A nanobody against a DUF6429 domain-containing protein

A tyrosine at the end of a helix, close to the C-terminus, marked this binding site on a DUF6429 domain-containing protein from unclassified Elusimicrobiota. The site also took in a helix bearing acidic and hydrophobic side chains, and a polar loop. All structures and outcomes here were computed, and none was measured.

Target sequence: MTENDISEDLFEQELSLLLLYLASWTEGKGLAPRAWRNHRFEILRALTAKGYLFDSKGAKSVHLTAEGVAAAKELEKKYRRAADPARL

Starting nanobody: QVQLVEYGGGSVQAGGYLRLSCVASGSISNLYFAGWYRQAPGKERELVASIFRRGSINYADSVKGRFTISRDNAKNTVYLQMNSLKPEDTAVYYCAAVFSRYYPGLYWGQGTQVTVSS

Predicted starting complex, target first:
Amino acid sequence: MTENDISEDLFEQELSLLLLYLASWTEGKGLAPRAWRNHRFEILRALTAKGYLFDSKGAKSVHLTAEGVAAAKELEKKYRRAADPARL
Amino acid sequence: QVQLVEYGGGSVQAGGYLRLSCVASGSISNLYFAGWYRQAPGKERELVASIFRRGSINYADSVKGRFTISRDNAKNTVYLQMNSLKPEDTAVYYCAAVFSRYYPGLYWGQGTQVTVSS
């Protein structure tokens, strides 16, 4: 595994957290957002280990933790700024 | 800087079909992610279909078996083939893409309206 392979895995984790957030829903005010398990298992496991997801055994969806939501919102700003630097 | 433009929206009867195109102003050969999202009035944005650089493809349960995402690098285009359309598919459809891990940016199109009449 090269440095590029490691960087690509970390980038995919970062991007996947953002994408989980963008596809998330809430089932009620104050409840943690949920998202479908539409990502590779290794990515979901890594994000869970980082404290960004909470994953119940056997569920078809995961929850985003408060830390995960906060990180995803910062990623959304980062990716928006990168796509349109004239709006910085 | 890349621009994304959606084409192919319109009005059809239930049971009909449409193909949406998302045309990029630059090469998509380095595409890391492309996705189709939709949003109906008063509802939250929903991921409909996505494709990653490593080849994984995902669909919302509500569209599995009816919709197909694909890409054509030669035409710098990502497609959404929509078959067996239902009134519940009525929404503005947006494409989104990420092209580079070194200068990551999430690019969005301006959206195209799809209306399905019963």

Numbering ran sequentially along each chain, with no antibody scheme. At the start, binder F33 lay against target L15 and L19, binder L106 met target Y79, and binder R54 formed salt bridges with target E8 and D9. Each mutant was built on the best design so far, the template, and compared with it.

Adding F33W+R54Y+N58Y was predicted to make binding far weaker. The swaps enlarged the ring beside target L15 and L19, removed the charge facing E8 and D9, and replaced an asparagine bonded to the backbone of target N38. No reliable pose emerged, and no single swap could be blamed.

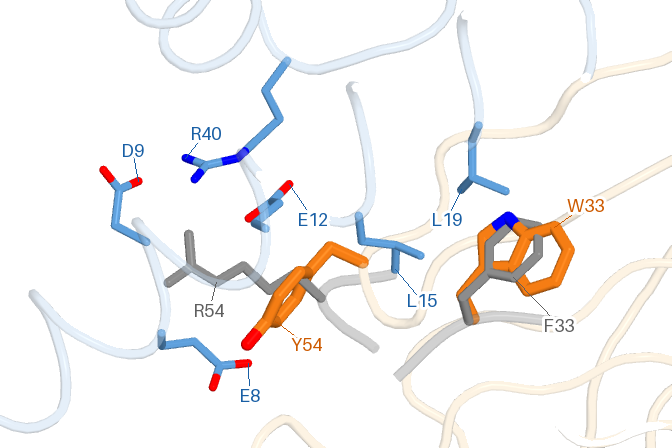
R54Y and F33W near target E8, D9, L15 and L19, with old side chains gray, new ones orange and target residues blue. Only one of the repeated predictions is pictured each time, with dashes for its possible hydrogen bonds; the text follows the consensus of the predictions, so the two can differ.

R54S did essentially nothing to predicted binding. Serine gave up the salt bridges but hydrogen-bonded to target E12, as did binder S56. It also avoided the like-charge encounter with target R40, so gains and losses may have cancelled.

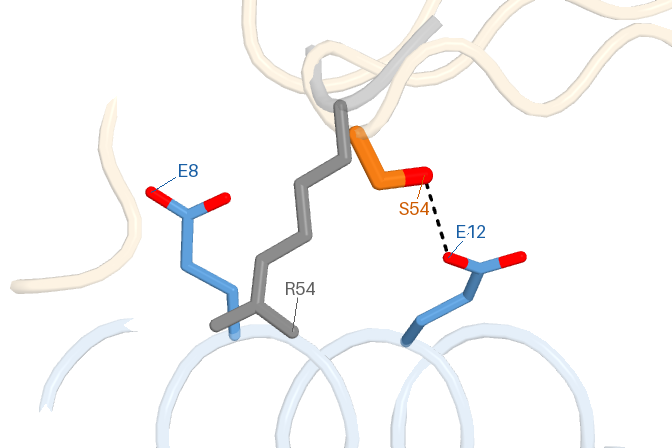
R54S with target E8 and E12, the old binder laid onto the new pose.

Judged against the template, R54N conferred improved binding in the model. Asparagine also bonded to target E12, while resting against E8 and bonding to it through its own backbone. That closer fit may have been what serine lacked. Binder F33 also reached target F11, and the mutant became the template.

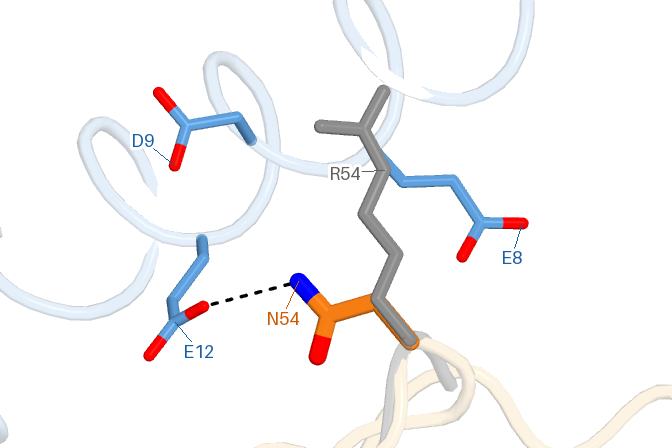
R54N with target E8, D9 and E12, the old binder laid onto the new pose.

The F33L mutant looked like a worse binder in the prediction. Leucine still touched target L15 and L19, but both it and binder F52 lost target F11. A smaller side chain probably filled this hydrophobic surface less well than the flat ring.

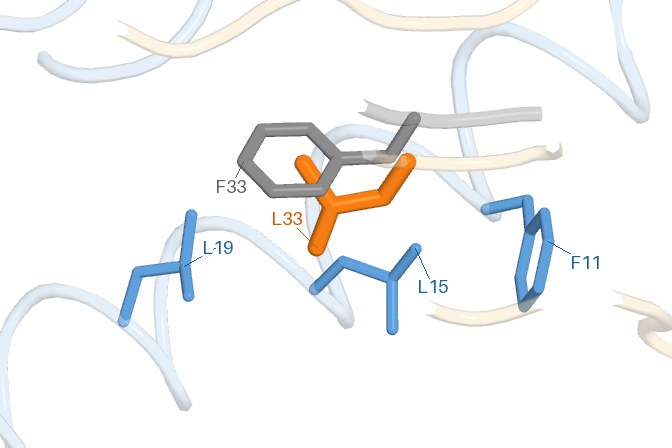
F33L with target F11, L15 and L19.

Given S56H, the mutant was expected to surpass the template. Histidine kept serine's hydrogen bonds to target E12 and R40 and also leaned against both side chains. Its ring can donate and accept hydrogen bonds, which plausibly suited oppositely charged neighbors while covering more surface. S56H was carried forward.

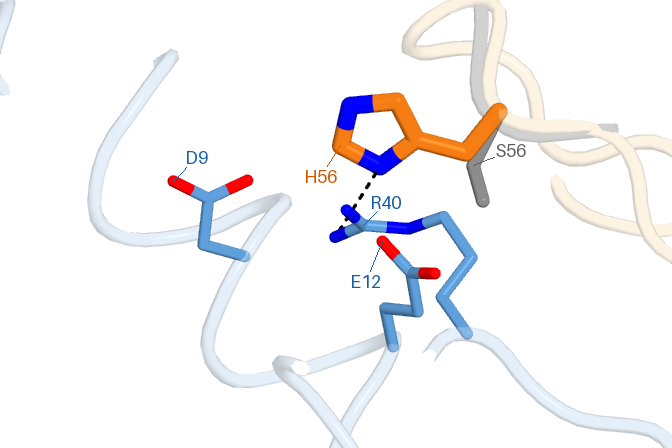
S56H with target D9, E12 and R40.

Adding N54R+Y59F+G105A was predicted to tighten binding. The restored arginine formed salt bridges with target D9 and E12, lay along E8 and bonded to the backbone of D5, a different arrangement from its starting one. Binder A105 settled against target A82, which glycine had only grazed, while position 59 remained marginal to target N38. The credit could not be divided, and all three swaps entered the template.

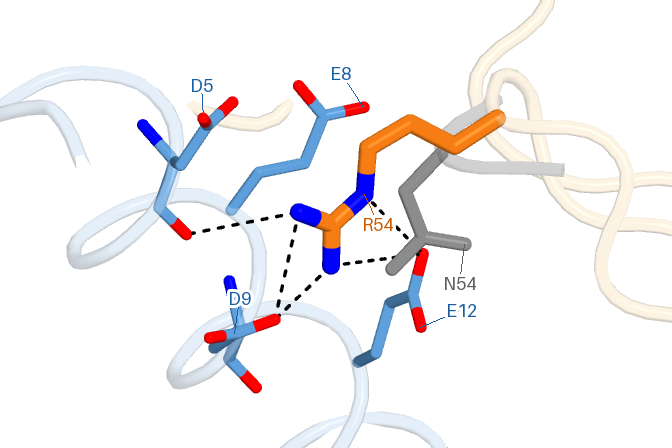
N54R with target D5, E8, D9 and E12.

F33M+P104Y+Y107M greatly reduced predicted binding. Binder M33 still met target L15 and L19, and Y104 still met K78 and Y79, but M107 scarcely reached target A83, and binder A105 left A82. Losing two aromatic rings and a loop-stiffening proline could each have mattered, but their effects were not separated.

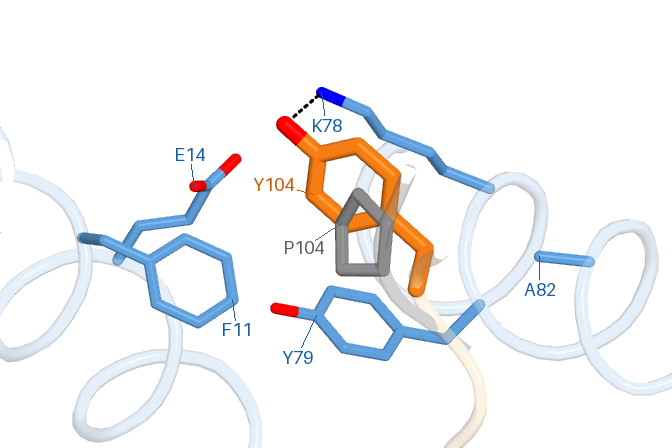
P104Y with target F11, K78, Y79 and A82.

Against the template, R53N conferred diminished binding in the model. A salt bridge with target E8 became a neutral hydrogen bond, with no other contact changes noted. This suggested that positive charge was useful here, beside the acidic part of the helix.

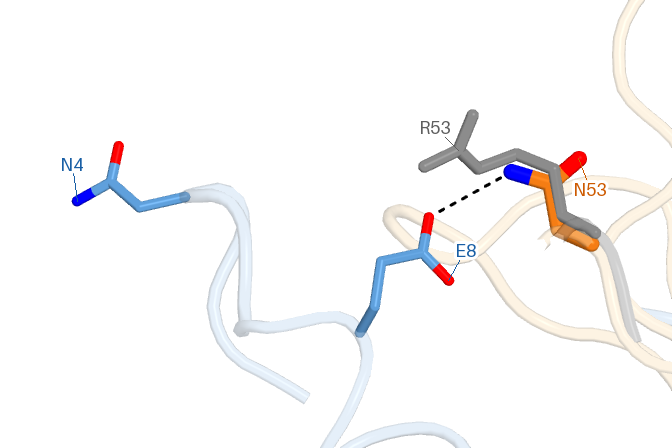
R53N with target N4 and E8.

N58Y looked like a worse binder by prediction. Tyrosine lay along target N38, H39 and R40, exchanging asparagine's bond to the R40 backbone for one to the R37 backbone. Meanwhile binder A105, L106 and Y107 lost their packing against target A82, Y79 and A83. The bulkier ring may have fitted the polar loop at the expense of the other side of the interface.

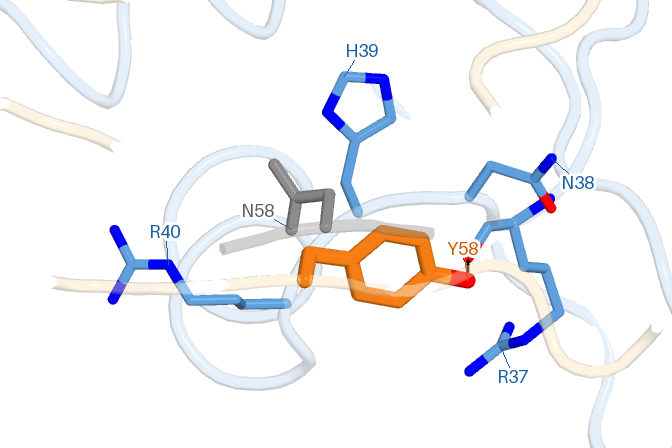
N58Y with target R37, N38, H39 and R40.

With L106H, the mutant was expected to fall far short of the template. Leucine had rested against target Y79 while their backbones hydrogen-bonded. Histidine yielded no dependable pose, so its contacts were unknown, but a polar ring was probably a poor match for these hydrophobic surroundings.

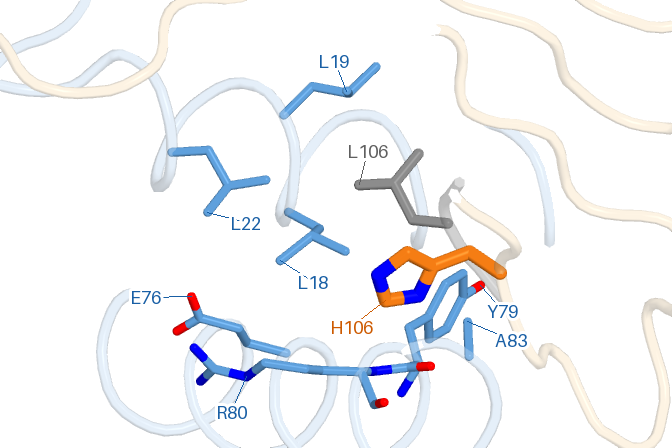
L106H with target L18, L19, L22 and Y79.

Adding F33D was predicted to weaken binding greatly. Aspartate kept target L15 but lost L19, and binder F52 again parted from target F11. Besides being short, it put a charge against leucine, where shedding water would likely be costly.

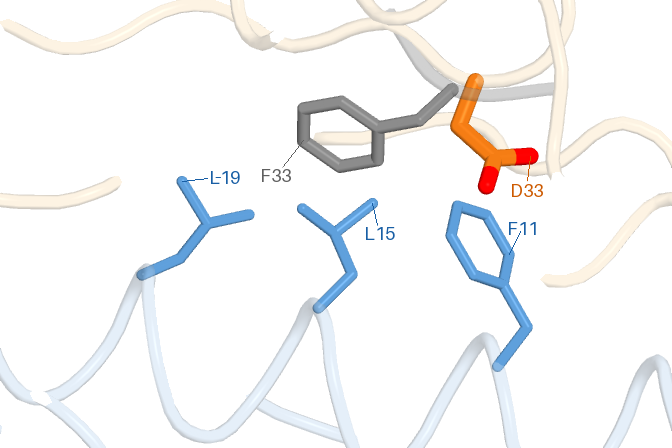
F33D with target F11, L15 and L19.

I57L left predicted binding about the same, and the template stayed. Both isomers only brushed target R40, so a conservative swap at this peripheral position probably had little to change.

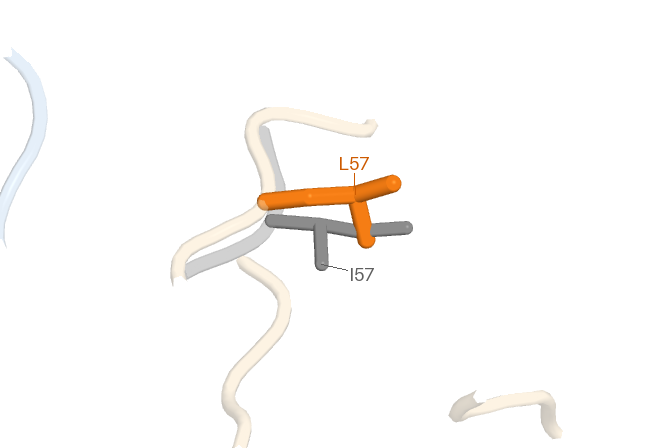
I57L, with no target residue close enough to be drawn.

Judged against the template, V98I+Y102Q+Y107E conferred sharply diminished binding in the model. Isoleucine kept valine's contacts with target F11, L15 and Y79, and position 102 lost only a faint touch on target N4. Glutamate failed to replace the tyrosine against target A83, and binder A105 and L106 lost their packing too. A charge beside the target's alanines was a plausible cause, though it was never tested alone.

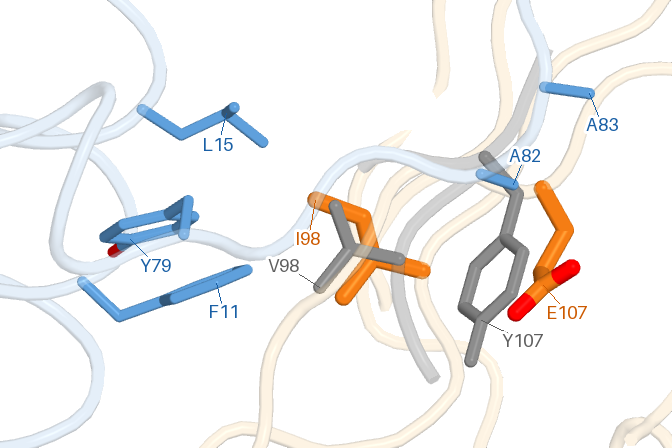
V98I and Y107E with target F11, L15, Y79, A82 and A83.

L106G looked like a far worse binder, and its predicted pose was too uncertain to read. Glycine could in principle still make the backbone bond to target Y79, so the missing side chain or a floppier loop was the likely problem.

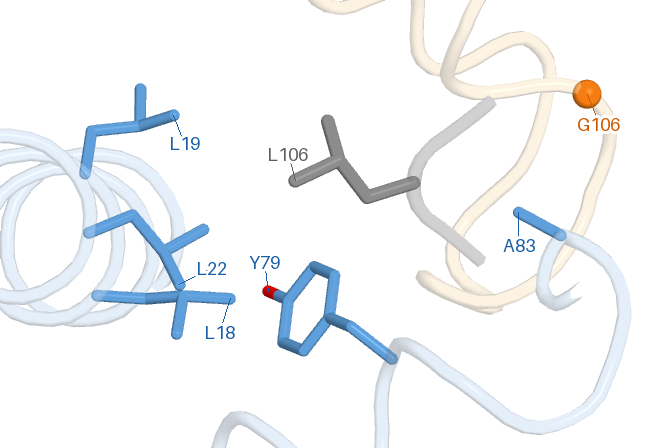
L106G with target L18, L19, L22 and Y79, the mutant laid onto the template's pose.

Given L106F, the mutant was expected to fall far below the template. Phenylalanine kept both kinds of contact with target Y79 and added L15, L18 and L19, but binder V98 lost target L15, and binder R101 lost target N4 and E8. The ring may have crowded its neighbors. Together with histidine and glycine, it suggested that this position needed leucine's size and shape as well as its hydrophobicity.

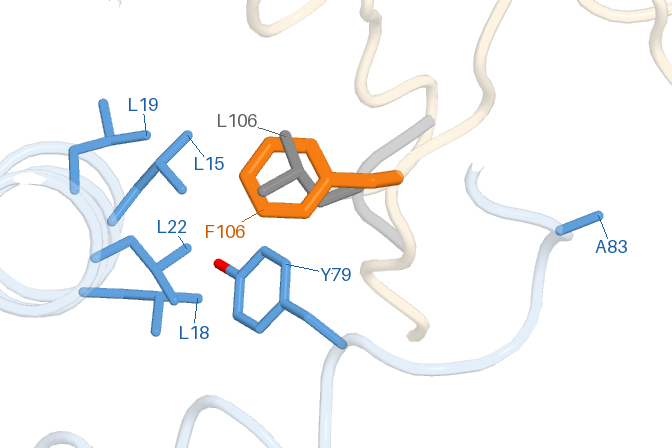
L106F with target L15, L18, L19 and Y79.

Adding F33V was predicted to make binding much weaker. Valine reached target L15 but not L19, the pose shifted, and binder F52 and V98 lost target F11. Valine and aspartate, both short, fared badly whereas the longer leucine cost less, so reach appeared to matter along with hydrophobicity.

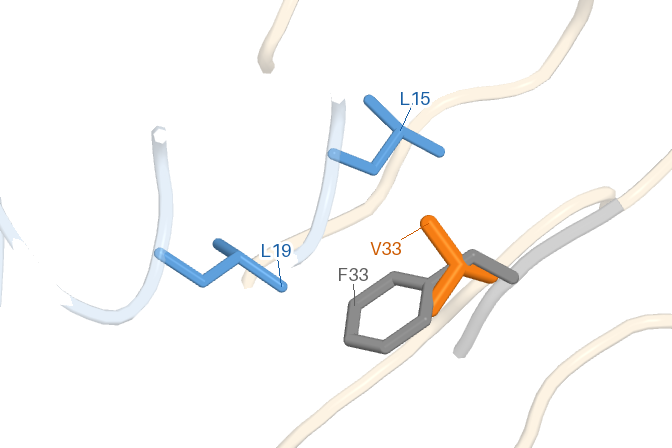
F33V with target L15 and L19.

The best design overall was the template formed by N54R+Y59F+G105A. With position 54 back to arginine, it differed from the start by S56H+Y59F+G105A. It was predicted to bind far better than the starting nanobody, with a confidently modelled interface.

Final nanobody: QVQLVEYGGGSVQAGGYLRLSCVASGSISNLYFAGWYRQAPGKERELVASIFRRGHINFADSVKGRFTISRDNAKNTVYLQMNSLKPEDTAVYYCAAVFSRYYPALYWGQGTQVTVSS

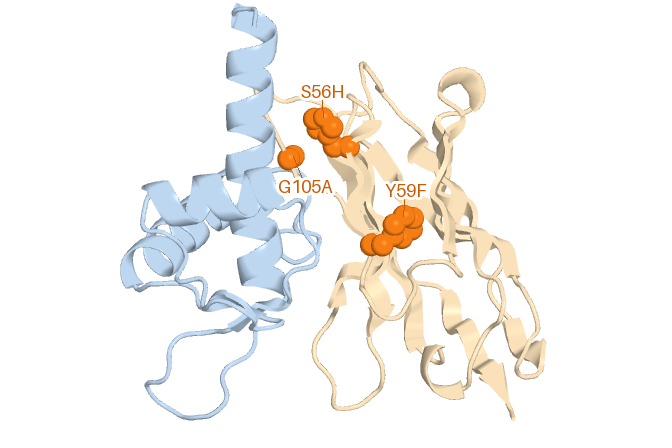
The final complex, with the target pale blue, the binder pale orange and side chains that differ from the start as orange spheres.

The predictions favored a closely fitted hydrophobic core over target F11, L15, L19 and Y79. Binder positions 33 and 106 were the most clearly sensitive, preferring phenylalanine and leucine respectively, with F52 and V98 completing the surface. Binder P104, A105 and Y107 covered target K78 through A83, though none was tested alone.

Around that core, the models favored arginine at binder 53 for target E8, histidine at 56 between target E12 and R40, and asparagine over tyrosine at 58. Position 54 accepted several hydrogen-bond donors facing the acidic helix, with arginine in the best design. They disfavored smaller or charged side chains at 33, glycine or rings at 106, and loss of the charge at 53. Extra contacts at one position were no guarantee of better predicted binding when others were lost elsewhere.